The target was the peptidase M15A C-terminal domain-containing protein, possibly represented here by a single domain.

Target sequence: MLTNFQLSPNFSYREATYSVAAINNKIDNSPSPVQLKNMEFTASKMEEVRKLLDNRPILVTSWFRSVVLNKAIGGAMKSQHAQGQAVDFKCPGYGNIRRICEVLMANKETLQYDQLILEPAWVHISFIAEGTPRLNELTYLGPGQYANNI

The starting design was a 65-residue minibinder with two helices.

Starting sequence: DREELLNALKDDPKELMDLAEEYKKAVKSGDKSKEGKAKKAALIKRMYHTMNSIVNVIIMLEEMQ

Predicted structure:
């Protein structure tokens, strides 16, 4: 029935692929092997994030979004969610999303995120396995509008 | 740990109700511009994020039994 396995000690395939939007729209949200490999790398980085947040439970609000799903919900065409590289999350046991972003920015040289975005009600973080991460920090201001700082 | 998850179950439904009210206002405005459509889509996206969080909290609580 349900495909599930651990991407990393604290992050499962199920939470990375579960989507109410996919269910509502009858979209298959299964990653390709390449996308799954990206999800496994990102999960390993999310373990580092979890440690920085005192190992408090991380609540994933969105992770993998297939190209079809991403388009259906109005996501950006080049979204890293479609590559399995980005995670939207909150961690209420640790603190609010601004506080979380501050902790992660203070550790950016170790963490090496590609993007860190303060969103309306979650933190968006992305990682790339190859190449040089951008270390970008952005704040959502509205549809298609971001400030180049947090 | 259980208390943290229970607090999340209080907050997420409140946020969902607030988002529903914002969505109703956006519909009632009648704004059919590109910007008005983008605002409604953004609210739906936030609702989906909140729903995913609720499901994940429930699953975590079930696993603690």

The site on the target included strand residues Leu59 to Ser62, Asp88 and Lys90, helical residues Arg14, Glu15, Val20 and Ala21, and loops bearing Tyr18, Pro57, Trp122 and Pro143. Every structure and binding outcome below came from prediction, and none was measured. Each variant was built on, and compared with, the best design so far, called the incumbent.

## Round 1

In p.Ala8Leu + p.Asn56Tyr, the outgoing alanine had grazed target Leu59, and the asparagine had hydrogen-bonded to the backbone of target Val60. The predicted effect was to reduce binding sharply. Leu8 reached target Pro92, and Tyr56 lay against target Glu15 without the backbone bond. That loss was a plausible cause, though neither mutation was tested alone.

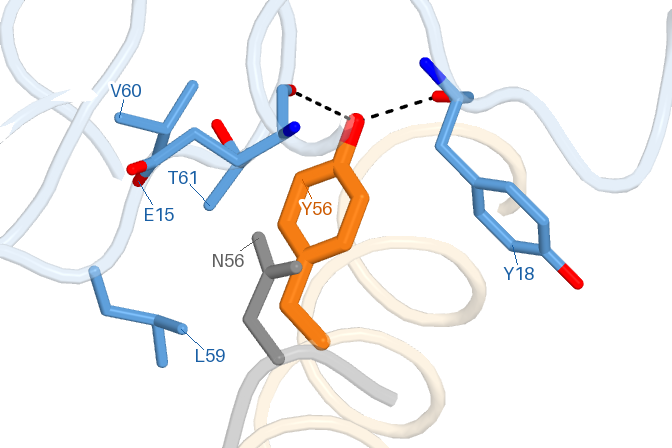
The p.Asn56Tyr site near target Glu15 and Val60, with the old side chain gray, the new one orange and target residues blue. In every panel, a dashed line is a polar contact in that particular model; a bond that most other predictions lack is treated as absent in the text.

## Round 2

The mutations were p.Tyr48Gln + p.Val55Ile + p.Val57Trp. Tyr48 had covered target Val20 and Ala21 and hydrogen-bonded to Asn24; the valines had met target Tyr18 and Leu59, respectively. The modelled interaction was greatly weakened. Gln48 only skimmed target Ala21 and Ile73, while Ile55 and Trp57 kept the old partners. Lost coverage or added bulk could have been responsible.

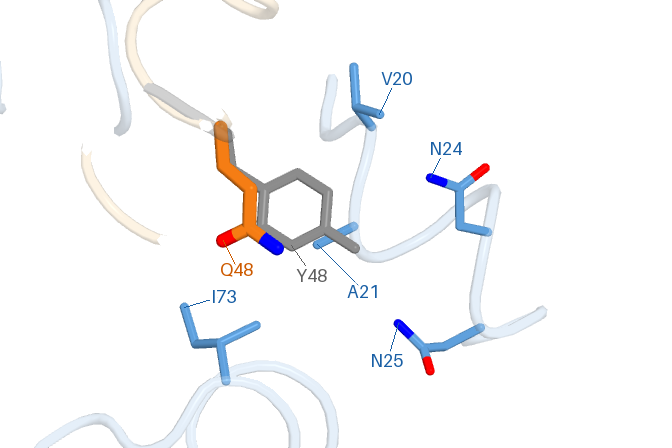
The p.Tyr48Gln site with target Val20, Ala21 and Asn24.

## Round 3

Before p.Leu5Glu + p.Ala42Val + p.Arg46Leu, the leucine had brushed target Leu59, the alanine had brushed target Tyr140 and Pro143, and the arginine had rested on target Pro120 and Trp122. The resulting binder was predicted to grip far less firmly. It could not be placed reliably, so its contacts were unknown. A charge beside hydrophobic target Leu59 was one possible liability.

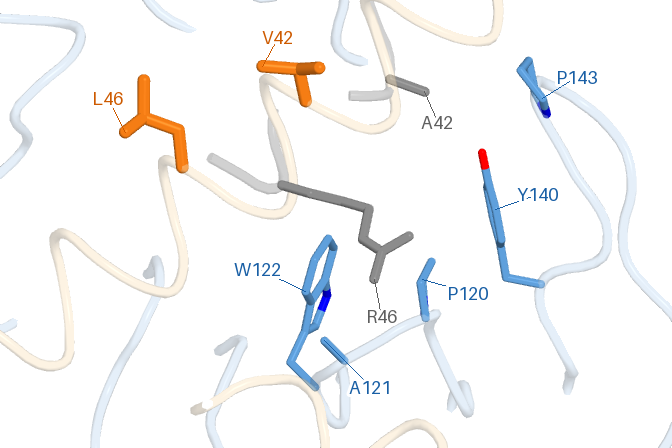
The p.Arg46Leu and p.Ala42Val sites, laid onto the earlier design's pose, near target Trp122 and Pro143.

## Round 4

Next came p.His49Leu + p.Met51Pro + p.Ser53Asn. His49 had nestled among target Thr61, Ser62, Asp88 and Trp122, hydrogen-bonding to Asp88. Met51 had touched target Val20, and Ser53 had hydrogen-bonded to target Lys90. Predicted binding worsened greatly, and no trustworthy binding geometry emerged. Leucine cannot replace histidine's hydrogen bonding, and proline disrupts helices, so either might have sufficed.

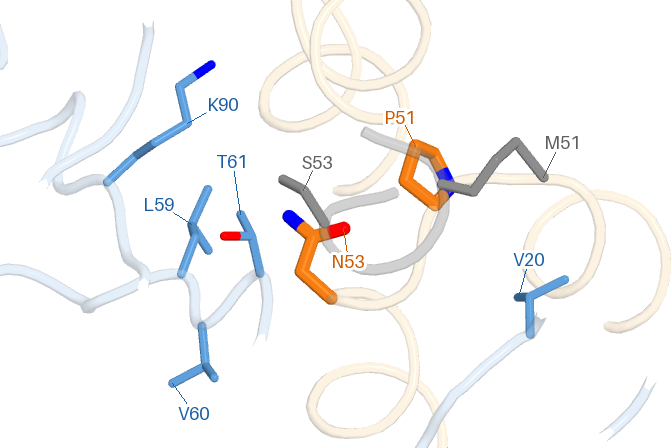
The p.Ser53Asn and p.Met51Pro sites with target Val20, Thr61 and Lys90.

## Round 5

With p.Lys39Phe + p.Arg46Tyr, aromatic rings replaced a lysine at the fringe of target Pro143 and the arginine on target Pro120 and Trp122. Computed affinity came out behind the incumbent's. Phe39 settled against target Pro143, and Tyr46 added target Ala121 to the old partners. These fuller contacts did not explain the decline.

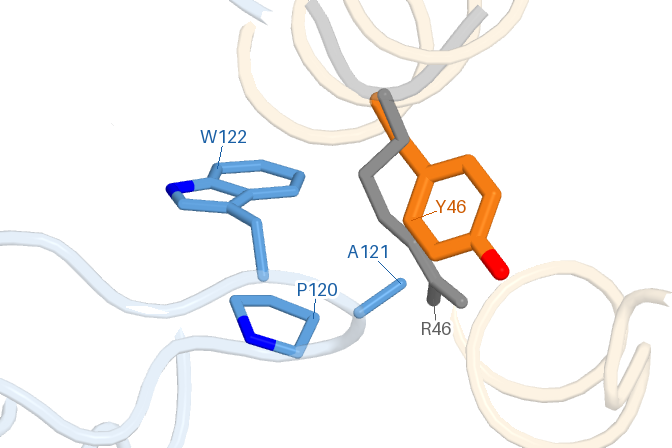
The p.Arg46Tyr site with target Pro120, Ala121 and Trp122.

## Round 6

In p.Ala41Arg + p.Met60Arg, the alanine had lacked a consistent partner, and the methionine had leaned on target Leu59. The pair favored binding in the model and was carried forward. Arg41 stayed free of the target, while Arg60 hydrogen-bonded to the backbone of target Ile58. Binder Glu15 also gained a salt bridge to target Lys90. Arginine's reach to a backbone carbonyl probably helped, although Arg41 may have contributed indirectly.

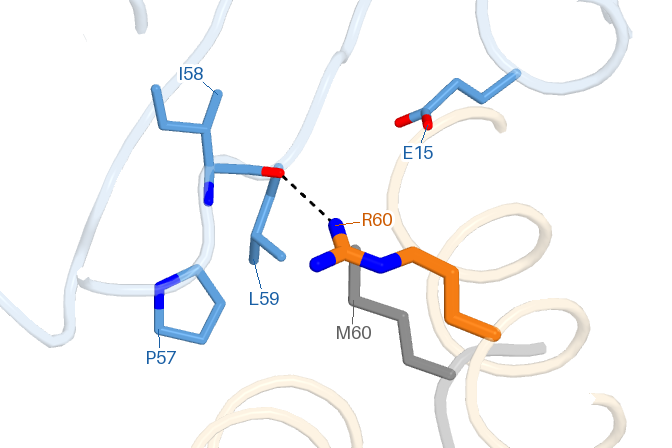
The p.Met60Arg site with target Glu15, Ile58 and Leu59.

## Round 7

The variant p.Glu15Asp + p.Glu63Leu altered the binder glutamates that had paired with target Lys90 and hydrogen-bonded to target Asn4, respectively. It did essentially nothing to predicted binding, and the incumbent stayed. Neither replacement held a lasting contact, which suggested that both polar links were dispensable.

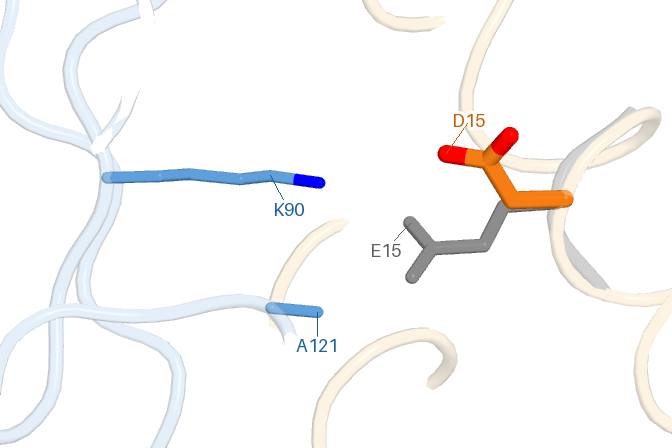
The p.Glu15Asp site with target Lys90 and Ala121.

## Round 8

For p.Ser53Trp + p.Val55Ile, the serine had sat lightly against target Leu59, Val60, Thr61 and Lys90, and the valine against target Tyr18. The computed interaction was much weakened. Ile55 kept its partner, while Trp53 pressed against target Leu59, Thr61 and Lys90, and binder Asp12 lost its salt bridge to that lysine. The indole may have been too large for this space, though the isoleucine could not be cleared of blame.

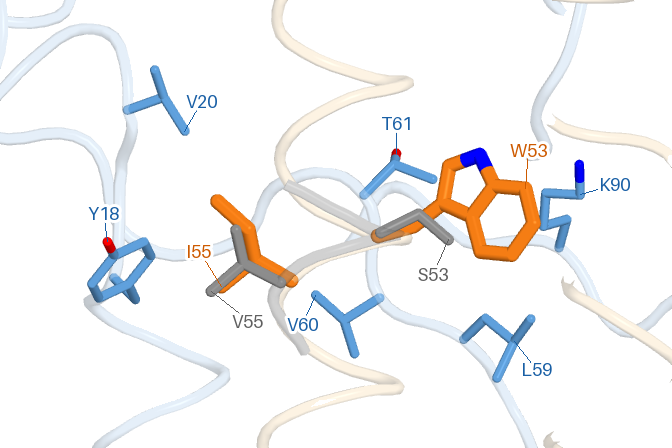
The p.Ser53Trp and p.Val55Ile sites with target Tyr18, Thr61 and Lys90.

## Round 9

The mutations were p.His49Ser + p.Asn52Ile. In the incumbent, His49 had hydrogen-bonded to target Thr61 beside Asp88 and Trp122, and Asn52 to the backbone of target Val20 and Thr61. This binder was expected to hold the target far less firmly, and the prediction found no dependable placement. Changing both polar residues probably dismantled the center of the interface.

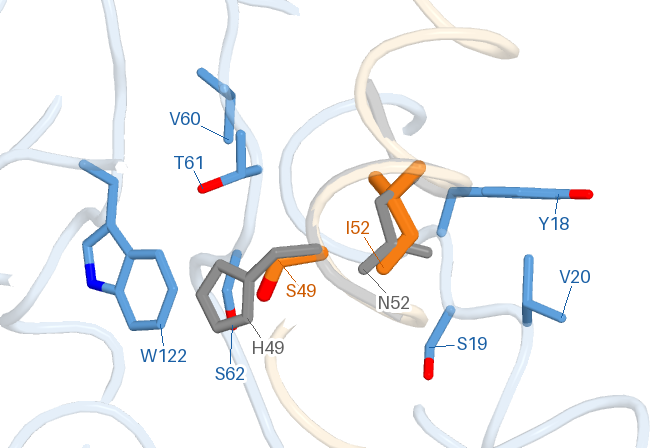
The p.Asn52Ile and p.His49Ser sites with target Val20, Thr61 and Trp122.

## Round 10

The set p.His49Asn + p.Val55Ser + p.Asn56Tyr replaced the histidine bonded to target Thr61, the valine on target Tyr18, and the asparagine bonded to the backbone of target Val60. Modelled binding worsened substantially. Asn49 touched target Thr61 and Trp122 but lost the hydrogen bond and the Asp88 contact. Ser55 and Tyr56 hydrogen-bonded to target Tyr18 and Glu15, respectively, apparently too little to offset the losses.

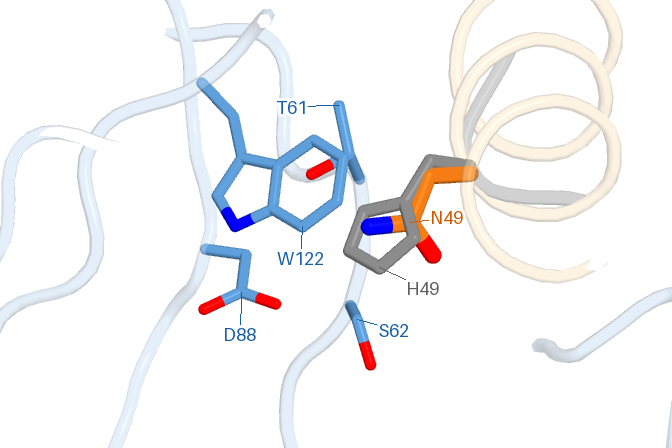
The p.His49Asn site with target Thr61, Asp88 and Trp122.

## Round 11

Before p.Ala8Phe + p.Asp12His, the alanine had just reached target Leu59, and the aspartate had formed a salt bridge with target Lys90. Predicted affinity fell behind the incumbent's. Phe8 lay across target Leu59 and Pro92, but His12 only grazed the lysine. The missing charge pair could have been the cause, as could bulk at binder position 8, which had also featured in round 1.

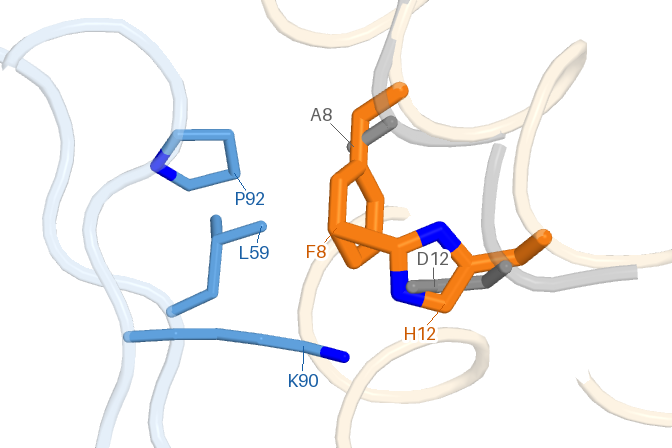
The p.Ala8Phe and p.Asp12His sites with target Leu59, Lys90 and Pro92.

## Round 12

In p.Tyr48Asp + p.Asn56Ser, shorter side chains replaced the tyrosine over target Val20 and Ala21 and the asparagine bonded to the backbone of target Val60. The combination disfavored binding in the prediction. Asp48 scarcely reached target Ala21, and Ser56 touched target Leu59 without the backbone bond. Both were probably too short to do their predecessors' work.

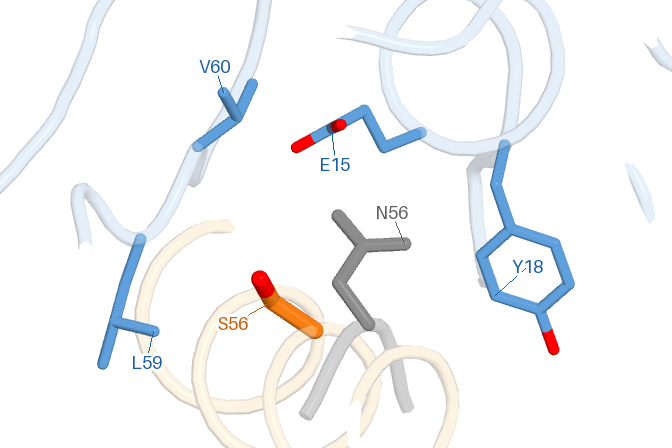
The p.Asn56Ser site with target Glu15, Leu59 and Val60.

## Round 13

The variant was p.Ala38Gln + p.Asn52Ile + p.Arg60Met. Ala38 had touched target Pro143, Asn52 had bonded to the backbone of target Val20 and Thr61, and Arg60 to that of target Ile58. The modelled effect was a steep reduction in binding. Gln38 kept its partner, Ile52 lay among target Tyr18, Val20 and Thr61, and Met60 returned to target Leu59. Nonpolar contact seemed a poor substitute for hydrogen bonds to the backbone.

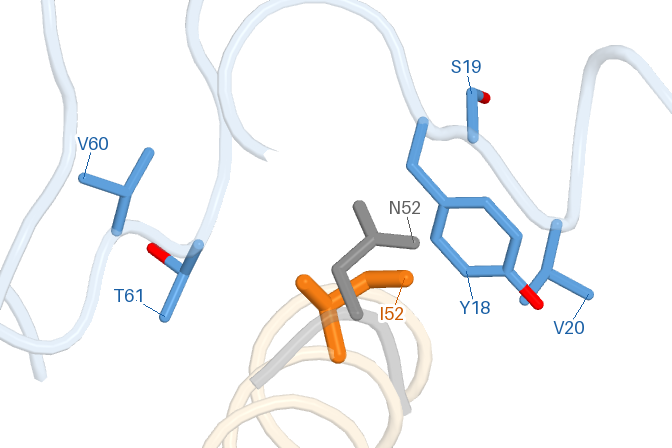
The p.Asn52Ile site with target Tyr18, Val20 and Thr61.

## Round 14

With p.Asn52Met + p.Ser53Trp, the same asparagine was replaced along with the serine lightly touching target Leu59 to Thr61 and Lys90. The predicted interaction was severely weakened. Met52 met target Tyr18, Ser19 and Thr61 without hydrogen bonds. Trp53 spread over target Leu59, Thr61, Lys90 and Pro92, and binder Asp12 again lost its salt bridge. The repeated loss suggested that tryptophan disturbed that pairing.

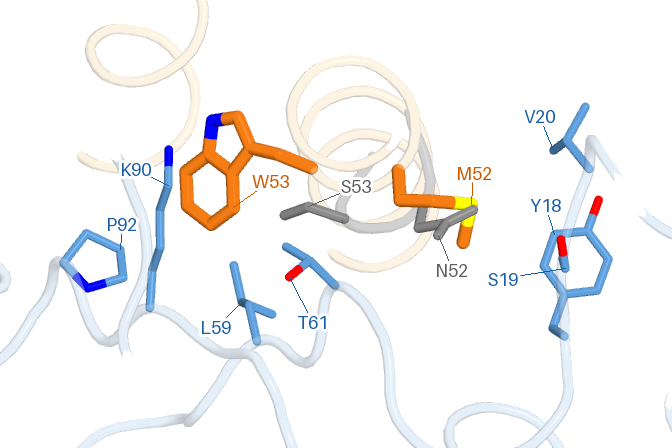
The p.Asn52Met and p.Ser53Trp sites with target Tyr18, Thr61 and Lys90.

## Round 15

The mutations were p.Glu4Ile + p.Leu5Tyr + p.Tyr48Glu. Glu4 had paired with target Arg56 and touched Pro57, Leu5 had skimmed target Pro57 and Leu59, and Tyr48 had covered target Val20 and Ala21 while bonding to Asn24. The new binder was predicted to grip more firmly and became the incumbent.

Ile4 lay against target Pro57 and Gly93, and Tyr5 against target Pro57 and Leu59. Glu48 retained contact with target Val20 and Ala21, unlike the earlier glutamine and aspartate. Better coverage of the nonpolar patch around target Pro57 plausibly outweighed the lost polar links, but no mutation was isolated.

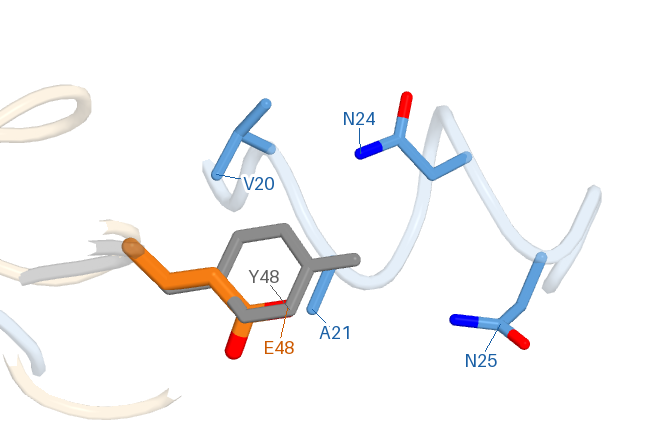
The p.Tyr48Glu site with target Val20, Ala21 and Asn24.

## Round 16

Before p.Ala38Leu + p.Arg46His + p.Met51Ala, the three residues had rested on target Pro143, on target Pro120 and Trp122, and on target Val20, respectively. Computed binding held, and the incumbent was kept. Leu38 stayed on target Pro143, His46 met target Ala121 and Trp122, and Ala51 only brushed target Val20. Neither the arginine's full charge nor the methionine's length appeared essential.

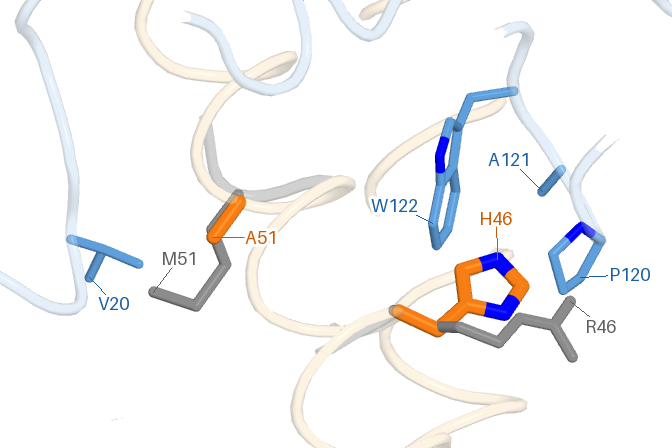
The p.Arg46His and p.Met51Ala sites with target Val20, Pro120 and Trp122.

## Round 17

In p.Lys39Leu + p.Ile59Arg, the lysine had lacked a regular partner, and the isoleucine had leaned on target Arg14. Predicted affinity came out about even, leaving the incumbent in place. Leu39 remained unengaged, and Arg59 lay against target Arg14 and Tyr18. The added contact may have balanced repulsion between the arginines.

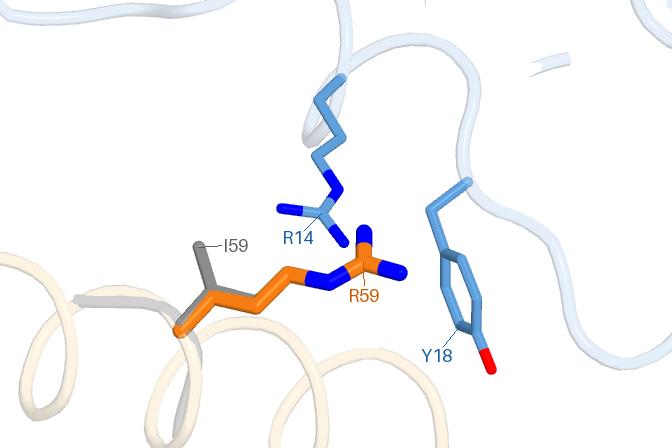
The p.Ile59Arg site with target Arg14 and Tyr18.

## Round 18

The set p.Glu15Phe + p.Glu21Arg + p.Ile59Arg replaced the glutamate paired with target Lys90, a glutamate with no stable partner, and the isoleucine on target Arg14. Its modelled influence on binding was neutral, and it was not adopted. Phe15 touched target Ala121, Arg21 stayed clear, and Arg59 again met target Arg14 and Tyr18. As in round 7, the salt bridge from binder Glu15 seemed expendable.

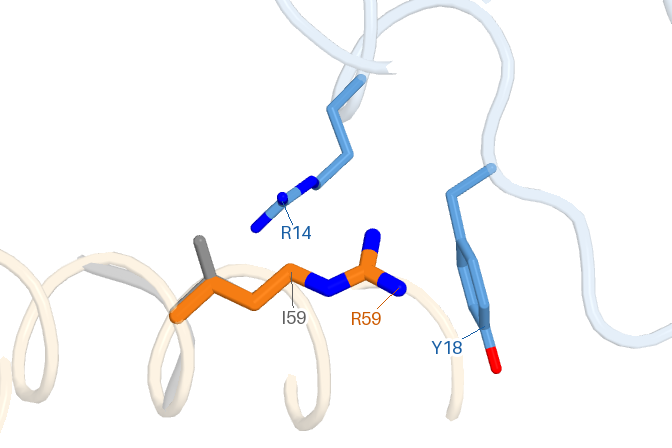
The p.Ile59Arg site in this variant, with target Arg14 and Tyr18.

## The final design

The best design was that of round 15, carrying p.Glu4Ile + p.Leu5Tyr + p.Ala41Arg + p.Tyr48Glu + p.Met60Arg. It was predicted to bind far better than the start, with a confidently modelled interface.

Final sequence: DREIYLNALKDDPKELMDLAEEYKKAVKSGDKSKEGKAKKRALIKRMEHTMNSIVNVIIRLEEMQ

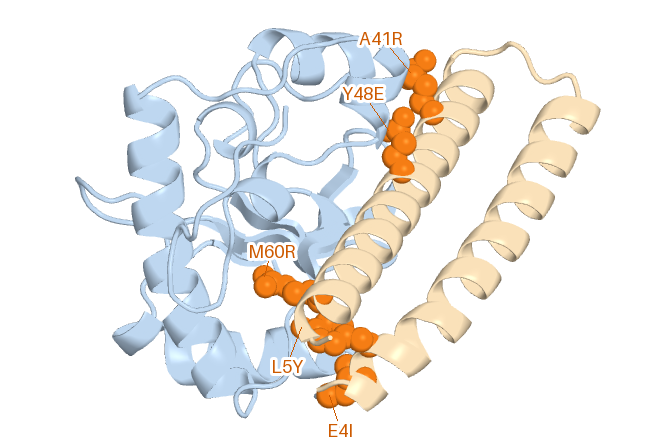
The final complex, with the target pale blue, the binder pale orange and side chains differing from the start as orange spheres.

## What the predictions favored

The predictions favored a polar core on the binder's second helix: His49 bonded to target Asp88 or Thr61, Asn52 to the backbone of target Val20 and Thr61, and Asn56 to the backbone of target Val60. Every variant replacing one of these fared worse, though always with other mutations present. Arg60 supplied a long polar side chain, which in the final model bonded to the backbone of target Asn10 and paired with target Glu15.

Around this core, the models favored hydrophobic or aromatic residues at binder positions 4 and 5 over target Pro57 and Leu59, Asp12 facing target Lys90, and a residue at 48 that kept contact with target Val20 and Ala21, as tyrosine and glutamate did. Binder Val55 and Val57 supplied compact contacts with target Tyr18 and Leu59. Binder positions 15, 38, 46, 51, 59 and 63 tolerated at least some substitutions.

The predictions argued against enlarging binder Ala8 or Ser53, placing proline in the binding helix, and, above all, trading the core hydrogen bonds for nonpolar bulk.